Interviewer: What surface does this minibinder cover?

Designer: A patch of helix, strand and loop on a DUF302 domain-containing protein from Betaproteobacteria, with exposed hydrophobic side chains among charged ones. Every structure and binding outcome here is computed rather than measured.

Interviewer: The target sequence is: MAHLNTLRSIAAGLAFGLAAFSVHAAGNSGLPEIRTINSLQPFDTVVQQLEKSITENKMGLVAQASASKGAASKGIKIPGNAVLMVFRPDFAVRMLKASVAAGIEAPLRIYVTENADGTTSVSYRTPSVVFSPYRNSELDKLASELDPIFERIVGDAVQGR

The starting binder, our first reference, is: SEEEALEELKEEYREYAEEKGKDENSDLDLLLDFLEENADKYRSPEEIKVFFRFMHENLAEIQ

Here is the predicted structure of the unmutated complex.
């Protein structure tokens, strides 16, 4: 019962995250829109601090997917990676009222990777970058409210809060 | 459990839809009104997961 649906929910989130991981972004290297912030702290610590920061900034951790945890369950060690999927019900309603098509963008994603030197990278596209292609003034307004929230979430987490 | 909470939310929506269906709302408008009226009730991590699962499943059915 619950174990199957948990894996299916994680698999749906993993499909978002895993599809993203397989892109060697040579075509995306000319696109300026991914923020990456580095932390001297280890991977597991940064993930825990992101989880805390999401809650403290009154956002929801909707789902989390980790290829490295999946590999570890099979005895395979790879560098840490995780996708944290972040949103909130009231923002989702505003988004859908502005554009049902934009529903594919939610929940928004923060990507965490372990570097070879043991430091951690946190990457995300800002809400403004995510929603701007829809050319919708209400989505742009929503995104401008979300931009500083995501900046605080990531900033607090990498500062060791 | 998450599955029990999801089924409860689906039943609440069915009841809401039956009450409002005589007003000839579109399926999308009806869903969005329901989500808006209930969004503030979903605050814990577990509740938020159920809200988003419900939202996406119902959007897929409208598509």
């Amino acid at each position: 019962m619950a174990h199957l649906n948990t894996l299916r929910s994680i698999a749906a989130g993993l499909a978002f995250g895993l599809a993203a991981f397989s892109v060697h972004a040579a075509g995306n290297s000319g696109l300026p829109e991914i923020r990456t912030i580095n932390s001297l702290q280890p991977f597991d610590t940064v993930v825990q601090q992101l989880e805390k920061s999401i809650t403290e900034n009154k956002m929801g951790l909707v789902a989390q997917a980790s290829a490295s945890k999946g590999a570890a369950s099979k005895g395979i060690k790879i560098p840490g990676n995780a996708v944290l999927m972040v949103f909130r019900p009231d923002f989702a309603v505003r988004m859908l009222k502005a554009s049902v098509a934009a529903g594919i963008e939610a929940p928004l994603r923060i990507y965490v990777t372990e570097n070879a030197d043991g430091t951690t990278s946190v990457s995300y596209r800002t809400p403004s970058v995510v929603f701007s292609p829809y050319r919708n003034s209400e989505l742009d307004k929503l995104a401008s409210e979300l931009d500083p929230i995501f900046e605080r979430i990531v900033g607090d987490a990498v500062q060791g809060r | 459990s998450e599955e029990e909470a999801l089924e409860e939310l689906k039943e609440e929506y069915r009841e809401y839809a039956e009450e409002k269906g005589k007003d000839e709302n579109s399926d999308l408008d009806l869903l969005l009104d329901f989500l808006e009226e209930n969004a503030d009730k979903y605050r814990s991590p577990e509740e938020i997961k159920v809200f988003f699962r419900f939202m996406h499943e119902n959007l897929a059915e409208i598509q």

How do they meet?

Designer: Through the second and third of the binder's helices. All mutations are in the binder, and the residues they touch belong to the target. Each variant is built on the reference, the best design so far, and compared with it.

Interviewer: Glu2 has no steady contact, while Glu36 rests on target Val93 and forms a salt bridge with Lys97. What is the expected affinity change for Glu2Arg with Glu36Ser?

Designer: A large decrease, with no reliable pose predicted. Serine cannot make that salt bridge, but whether this matters cannot be separated from the charge reversal at position 2.

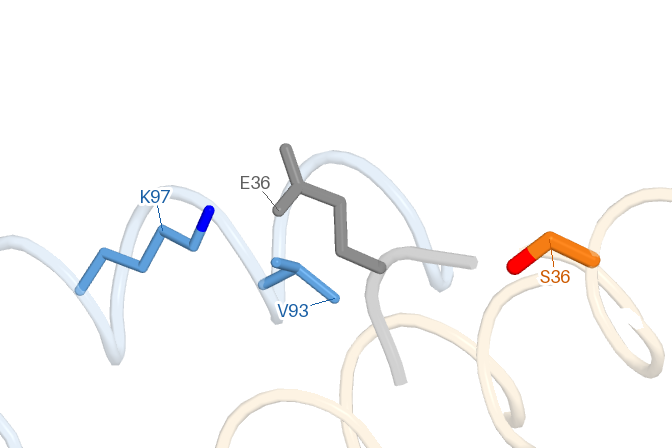
Glu36Ser, laid onto the earlier pose, near Val93 and Lys97, with the old side chain gray, the new one orange and target residues blue. The close-ups each come from a single predicted structure, whose polar contacts are dashed; only those that persist from model to model count as bonds in the text.

Interviewer: Leu32 touches target Leu96 and Lys97, Ala39 touches Pro89, and Phe52 nestles among Val62, Phe87, Arg88, Pro89 and Ala92. How does binding shift, if at all, with Leu32Lys, Ala39Ile and Phe52Trp?

Designer: It shifts sharply downward in the prediction, leaving no trustworthy pose. A positive charge beside target Lys97 and extra bulk at the other sites are all plausible causes.

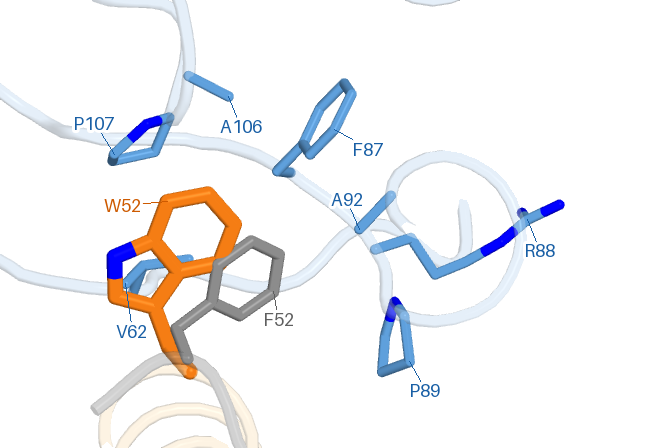
Phe52Trp with target Val62, Phe87, Arg88, Pro89 and Ala92.

Interviewer: What's the verdict on Phe52Asp alone, in that same cluster around target Phe87?

Designer: Unfavourable, with far weaker predicted binding and no dependable pose. This isolates position 52. A small, charged carboxylate presumably cannot replace a ring that covers hydrophobic surface.

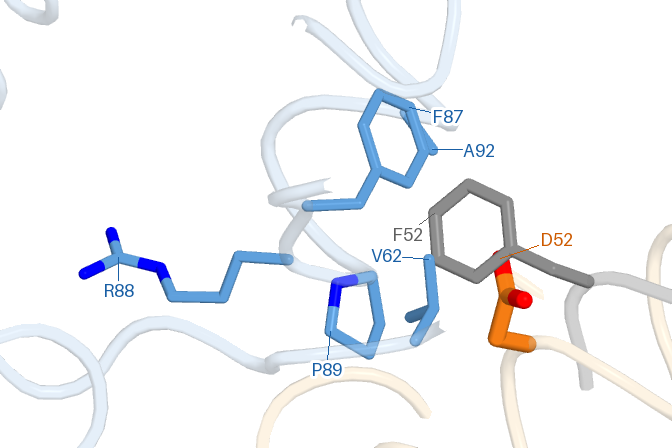
Phe52Asp with target Val62, Phe87, Arg88, Pro89 and Ala92.

Interviewer: Glu3 has no steady contact, and Leu35 grazes target Val93 and Leu96. True or false: with Glu3Ala and Leu35Pro, the binder does less well than the reference.

Designer: True, it is predicted to bind far less well, without a settled pose. Proline lacks the backbone NH that a helix needs, so it may distort the second helix, though Glu3Ala comes along too.

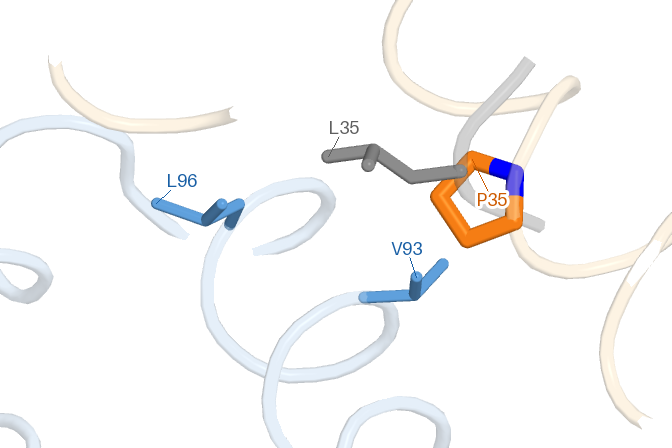
Leu35Pro with target Val93 and Leu96.

Interviewer: Glu8 has no steady contact, and Leu32 lies against target Leu96 and Lys97. Rate Glu8Lys with Leu32Ile.

Designer: Beneficial, by the prediction. Ile32 keeps the same hydrophobic packing and Lys8 stays off the target, so the contacts do not explain the gain. Both enter the reference.

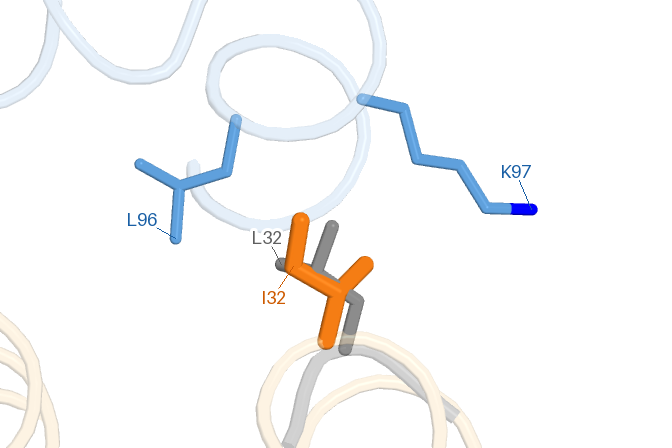
Leu32Ile with target Leu96 and Lys97.

Interviewer: Leu28 touches target Val100, Phe51 touches Pro89, and Phe52 sits in its cluster. What affinity change is expected from Leu28Phe, Phe51Met and Phe52Leu?

Designer: A large decrease, and no credible pose. All the replacements are hydrophobic, which suggests that shape matters too, but none can be singled out.

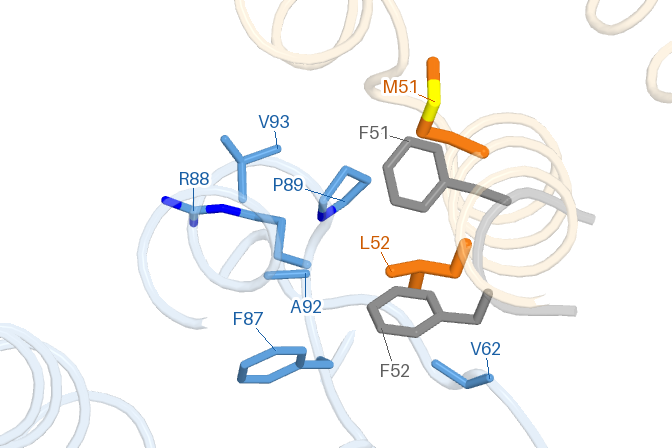
Phe52Leu and Phe51Met with target Val62, Phe87, Pro89 and Val93.

Interviewer: Leu9, in the first helix, has no steady target contact. Does binding shift with Leu9Met?

Designer: It shifts upward in the prediction, and Met9 is carried forward. It makes no steady contact either. Better packing within the binder is possible, but the interface offers no explanation.

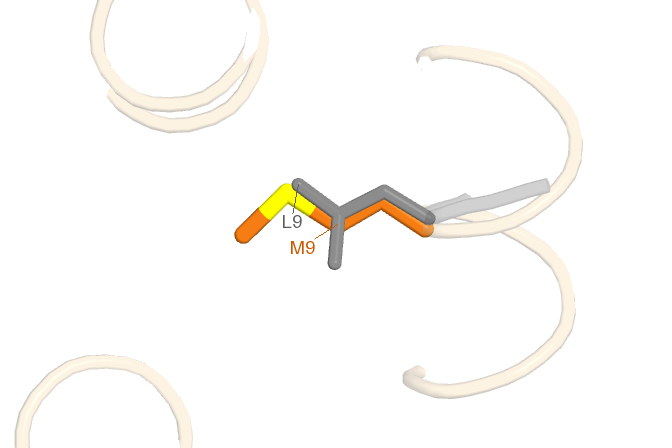
Leu9Met, with no target residue close enough to be drawn.

Interviewer: In the third helix, Pro45 has no steady contact, and Ile48 touches target Gly60 and Pro89. What's the verdict on Pro45Asn with Ile48Met?

Designer: Favourable: predicted binding improves, and both join the reference. Asn45 lies against target Leu61 and hydrogen-bonds to its backbone, while Met48 reaches Arg88 and Pro89. An amide can pair with exposed strand backbone and methionine can bend to fit, so either may help.

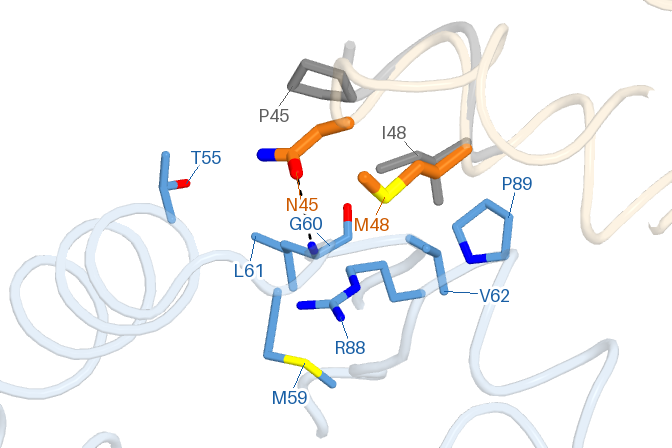
Ile48Met and Pro45Asn with target Gly60, Leu61, Arg88 and Pro89.

Interviewer: With Asn45 bonded to target Leu61 and Met48 against Arg88 and Pro89, now take Asn45Pro and Met48Ser. True or false: this variant binds less well.

Designer: True, predicted binding falls. Pro45 only brushes target Thr55 and Leu61, Ser48 keeps just Pro89, and binder Arg43 sits near the like charge of target Arg88. The lost hydrogen bond and thinner packing probably both cost something.

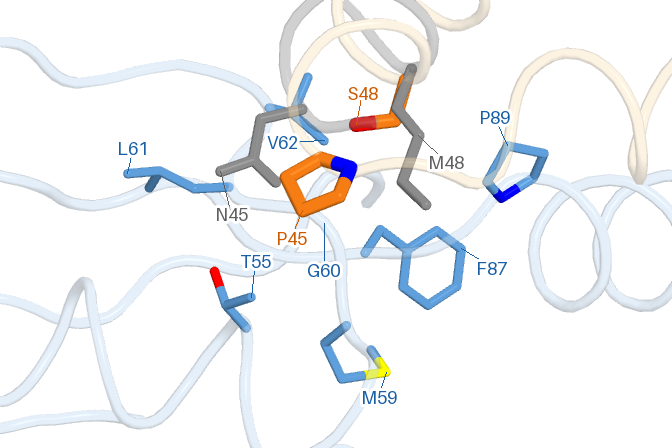
Met48Ser and Asn45Pro with target Thr55, Leu61 and Pro89.

Interviewer: In the reference, Phe52 touches target Val62 and Phe87, and His56 hydrogen-bonds to the backbone of Ala106. Rate Phe52Glu with His56Thr.

Designer: Harmful, according to the prediction. Glu52 keeps only target Phe87 and Thr56 has no steady contact, although binder Phe51 gains Val93. A charge on hydrophobic surface again looks unsuitable, but the lost hydrogen bond could contribute.

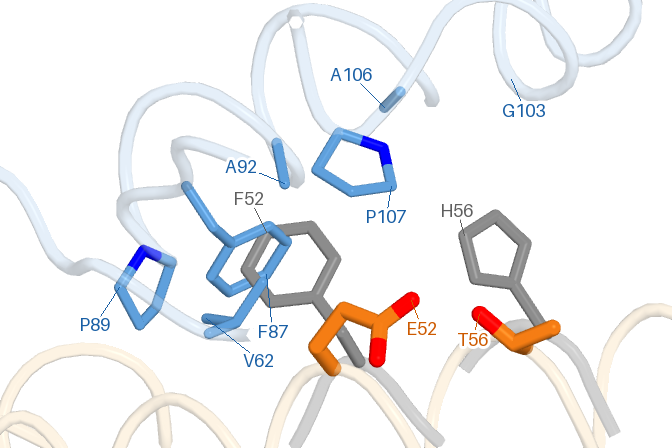
Phe52Glu and His56Thr with target Val62, Phe87 and Ala106.

Interviewer: Leu35 skims target Val93 and Leu96, and Phe52 meets Val62 and Phe87. What is the expected affinity change for Leu35His with Phe52Ile?

Designer: A large decrease, with no reliable pose. Isoleucine may not fill the ring's place, and histidine brings polarity to a hydrophobic spot. Either could be responsible.

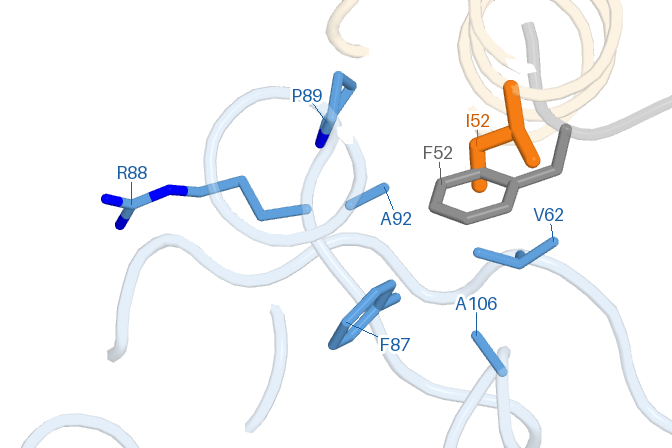
Phe52Ile with target Val62, Phe87 and Pro89.

Interviewer: Glu36 touches target Val93 and pairs with Lys97, while Asn45 bonds to Leu61. How does binding shift, if at all, with Glu36Arg and Asn45Val?

Designer: Steeply downward, as modelled. Arg36 still touches target Val93 but puts a positive charge by Lys97. Val45 contacts Leu61 without the hydrogen bond. Repulsion and the missing bond may add up.

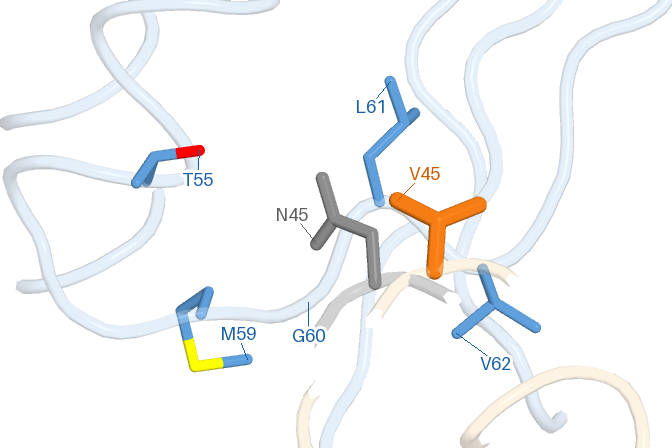
Asn45Val with target Thr55, Gly60 and Leu61.

Interviewer: Lys49 rests on target Val62, and Glu36 has its contacts with Val93 and Lys97. What's the verdict on Glu36Gly with Lys49Arg?

Designer: Neutral. Predicted binding is about the same, so the reference stays. Gly36 hardly reaches target Val93, while Arg49 keeps Val62 and adds a hydrogen bond to its backbone. Either that compensates or the salt bridge is worth little.

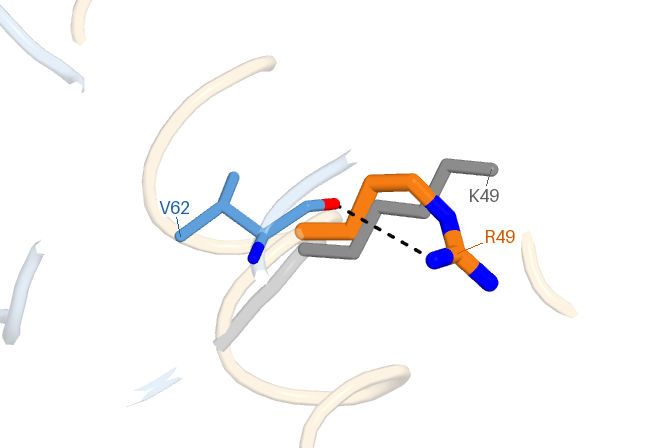
Lys49Arg with target Val62.

Interviewer: Leu35 lightly touches target Val93 and Leu96, and Tyr42, in a loop, grazes Pro89. True or false: Leu35His with Tyr42Met weakens binding.

Designer: True, and by a lot in the prediction, which finds no convincing pose. Every variant replacing Leu35 fares badly, hinting that it supports the binder's fold, though it never changes alone.

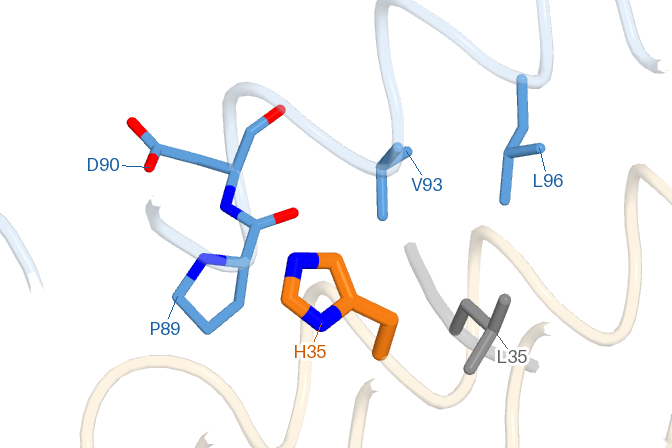
Leu35His with target Val93 and Leu96.

Interviewer: Glu36 pairs with target Lys97 beside Val93, Tyr42 brushes Pro89, and Phe51 rests on Pro89. Rate Glu36Arg, Tyr42Arg and Phe51Trp together.

Designer: Very harmful, as predicted, and the pose moves. Arg36 meets target Asp90 but nears positively charged Arg94, Arg42 has no steady contact, and Trp51 touches Arg88 and Pro89. Binder Ile32 loses Leu96 and Lys97, Leu28 trades Val100 for Val93 and Lys97, and Asp29 takes over the salt bridge. Charge and bulk may together displace the second helix.

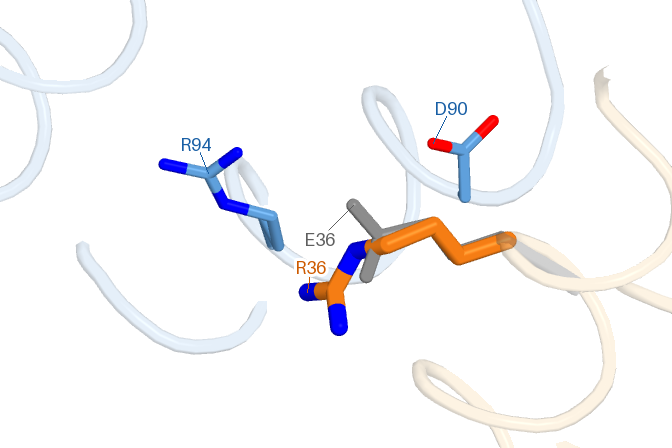
Glu36Arg with target Asp90 and Arg94, the old binder laid onto the new pose.

Interviewer: Phe51 lies on target Pro89, and Leu59 on Leu96. What affinity change is expected for Phe51Tyr with Leu59Gln?

Designer: A decrease. Tyr51 keeps target Pro89, while Gln59 gives up Leu96 for a hydrogen bond to the backbone of Val100. That bond may not repay the hydrophobic packing, or the tyrosine hydroxyl may fit poorly.

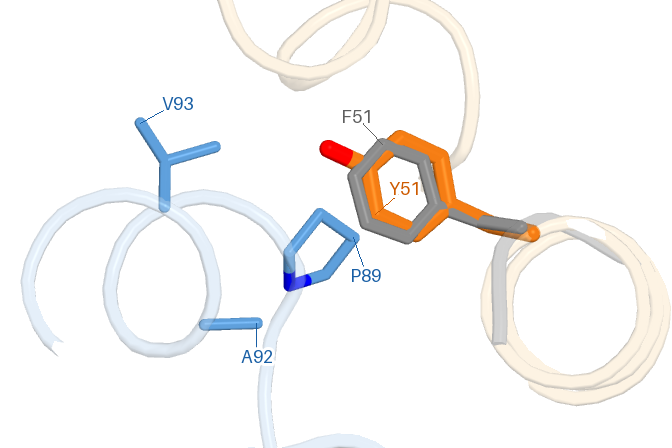
Phe51Tyr with target Pro89, Ala92 and Val93.

Interviewer: Back to Glu36, by target Val93 and Lys97, and Asn45, on Leu61. Does binding shift with Glu36Trp and Asn45Trp?

Designer: It shifts far downward in the prediction, with no dependable pose. The large rings replace both the salt bridge and the hydrogen bond, and may crowd the interface.

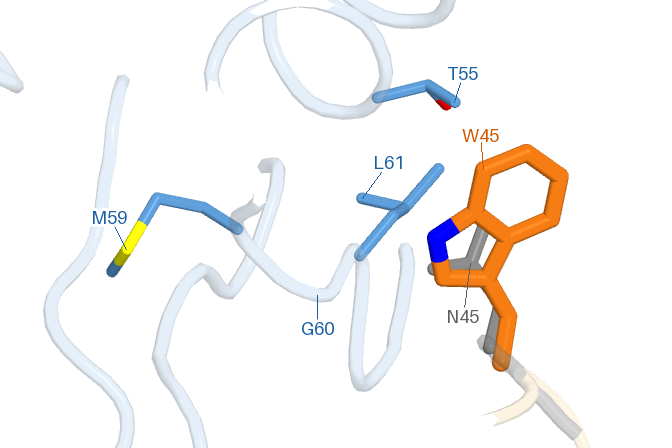
Asn45Trp with target Thr55, Met59, Gly60 and Leu61.

Interviewer: Phe51 touches target Pro89, Phe52 touches Val62 and Phe87, and Met55 touches Leu96. What's the verdict on Phe51Ser, Phe52Leu and Met55Arg?

Designer: Unfavourable, with much weaker predicted binding and no settled pose. Removing both rings while adding a charge probably dismantles the third helix's hydrophobic face.

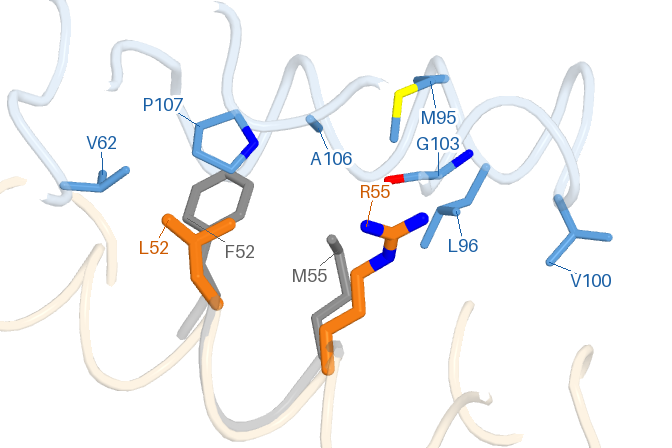
Phe52Leu and Met55Arg, laid onto the earlier pose, with target Val62, Leu96 and Val100.

Interviewer: Glu24, in a loop, and Asn58, in the third helix, have no steady contact, while Ile32 touches target Leu96 and Lys97. True or false: Glu24Pro, Ile32Leu and Asn58Ala weaken binding.

Designer: False; the variant is predicted to bind better and becomes the reference. Leu32 keeps the same partners, and Pro24 and Ala58 stay off the target. Binder Ala39 gains Asp90 and Met48 gains Phe87, while His56 loses its bond to Ala106. Proline may stiffen the loop, and alanine and leucine suit helices, but the credit cannot be divided.

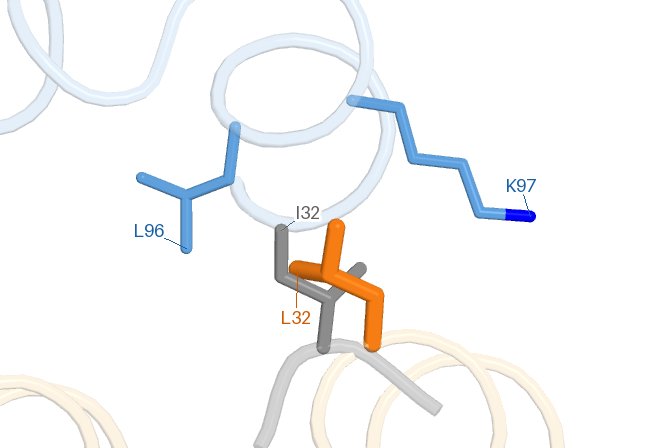
Ile32Leu with target Leu96 and Lys97.

Interviewer: Which design is best overall?

Designer: That one, predicted to bind far better than the start, with a confidently modelled interface. It carries Glu8Lys, Leu9Met, Glu24Pro, Pro45Asn, Ile48Met and Asn58Ala, with position 32 back to leucine.

Its sequence is: SEEEALEKMKEEYREYAEEKGKDPNSDLDLLLDFLEENADKYRSNEEMKVFFRFMHEALAEIQ

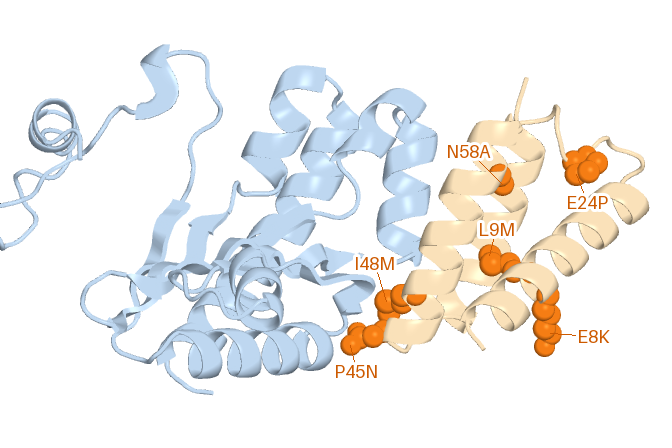
The final complex, with the target pale blue, the binder pale orange and side chains that differ from the start as orange spheres.

Interviewer: So what does this target want from a binder?

Designer: The predictions favor hydrophobic cover over target Phe87, Pro89, Val93, Leu96 and Val100. Binder Met48, Phe51, Phe52 and Met55 gather around target Phe87, and no variant replacing either phenylalanine keeps up. Leucine at binder positions 28, 32 and 59 covers target Val100 and Leu96, with isoleucine also tolerated at 32, and small Ala39 fits against Pro89.

Around that core, they favor binder Asn45 bonding to the backbone of target Leu61, and lysine or arginine at 49 lying over Val62. Binder Glu36 complements target Lys97, though its salt bridge may be dispensable. Positions away from the interface, such as 9, can help too.

They disfavor an acidic side chain at binder position 52. With less certainty, because these mutations come in groups, they also argue against positive charge at 32, 36 or 55, tryptophan at the interface, and replacing Leu35 with proline or histidine.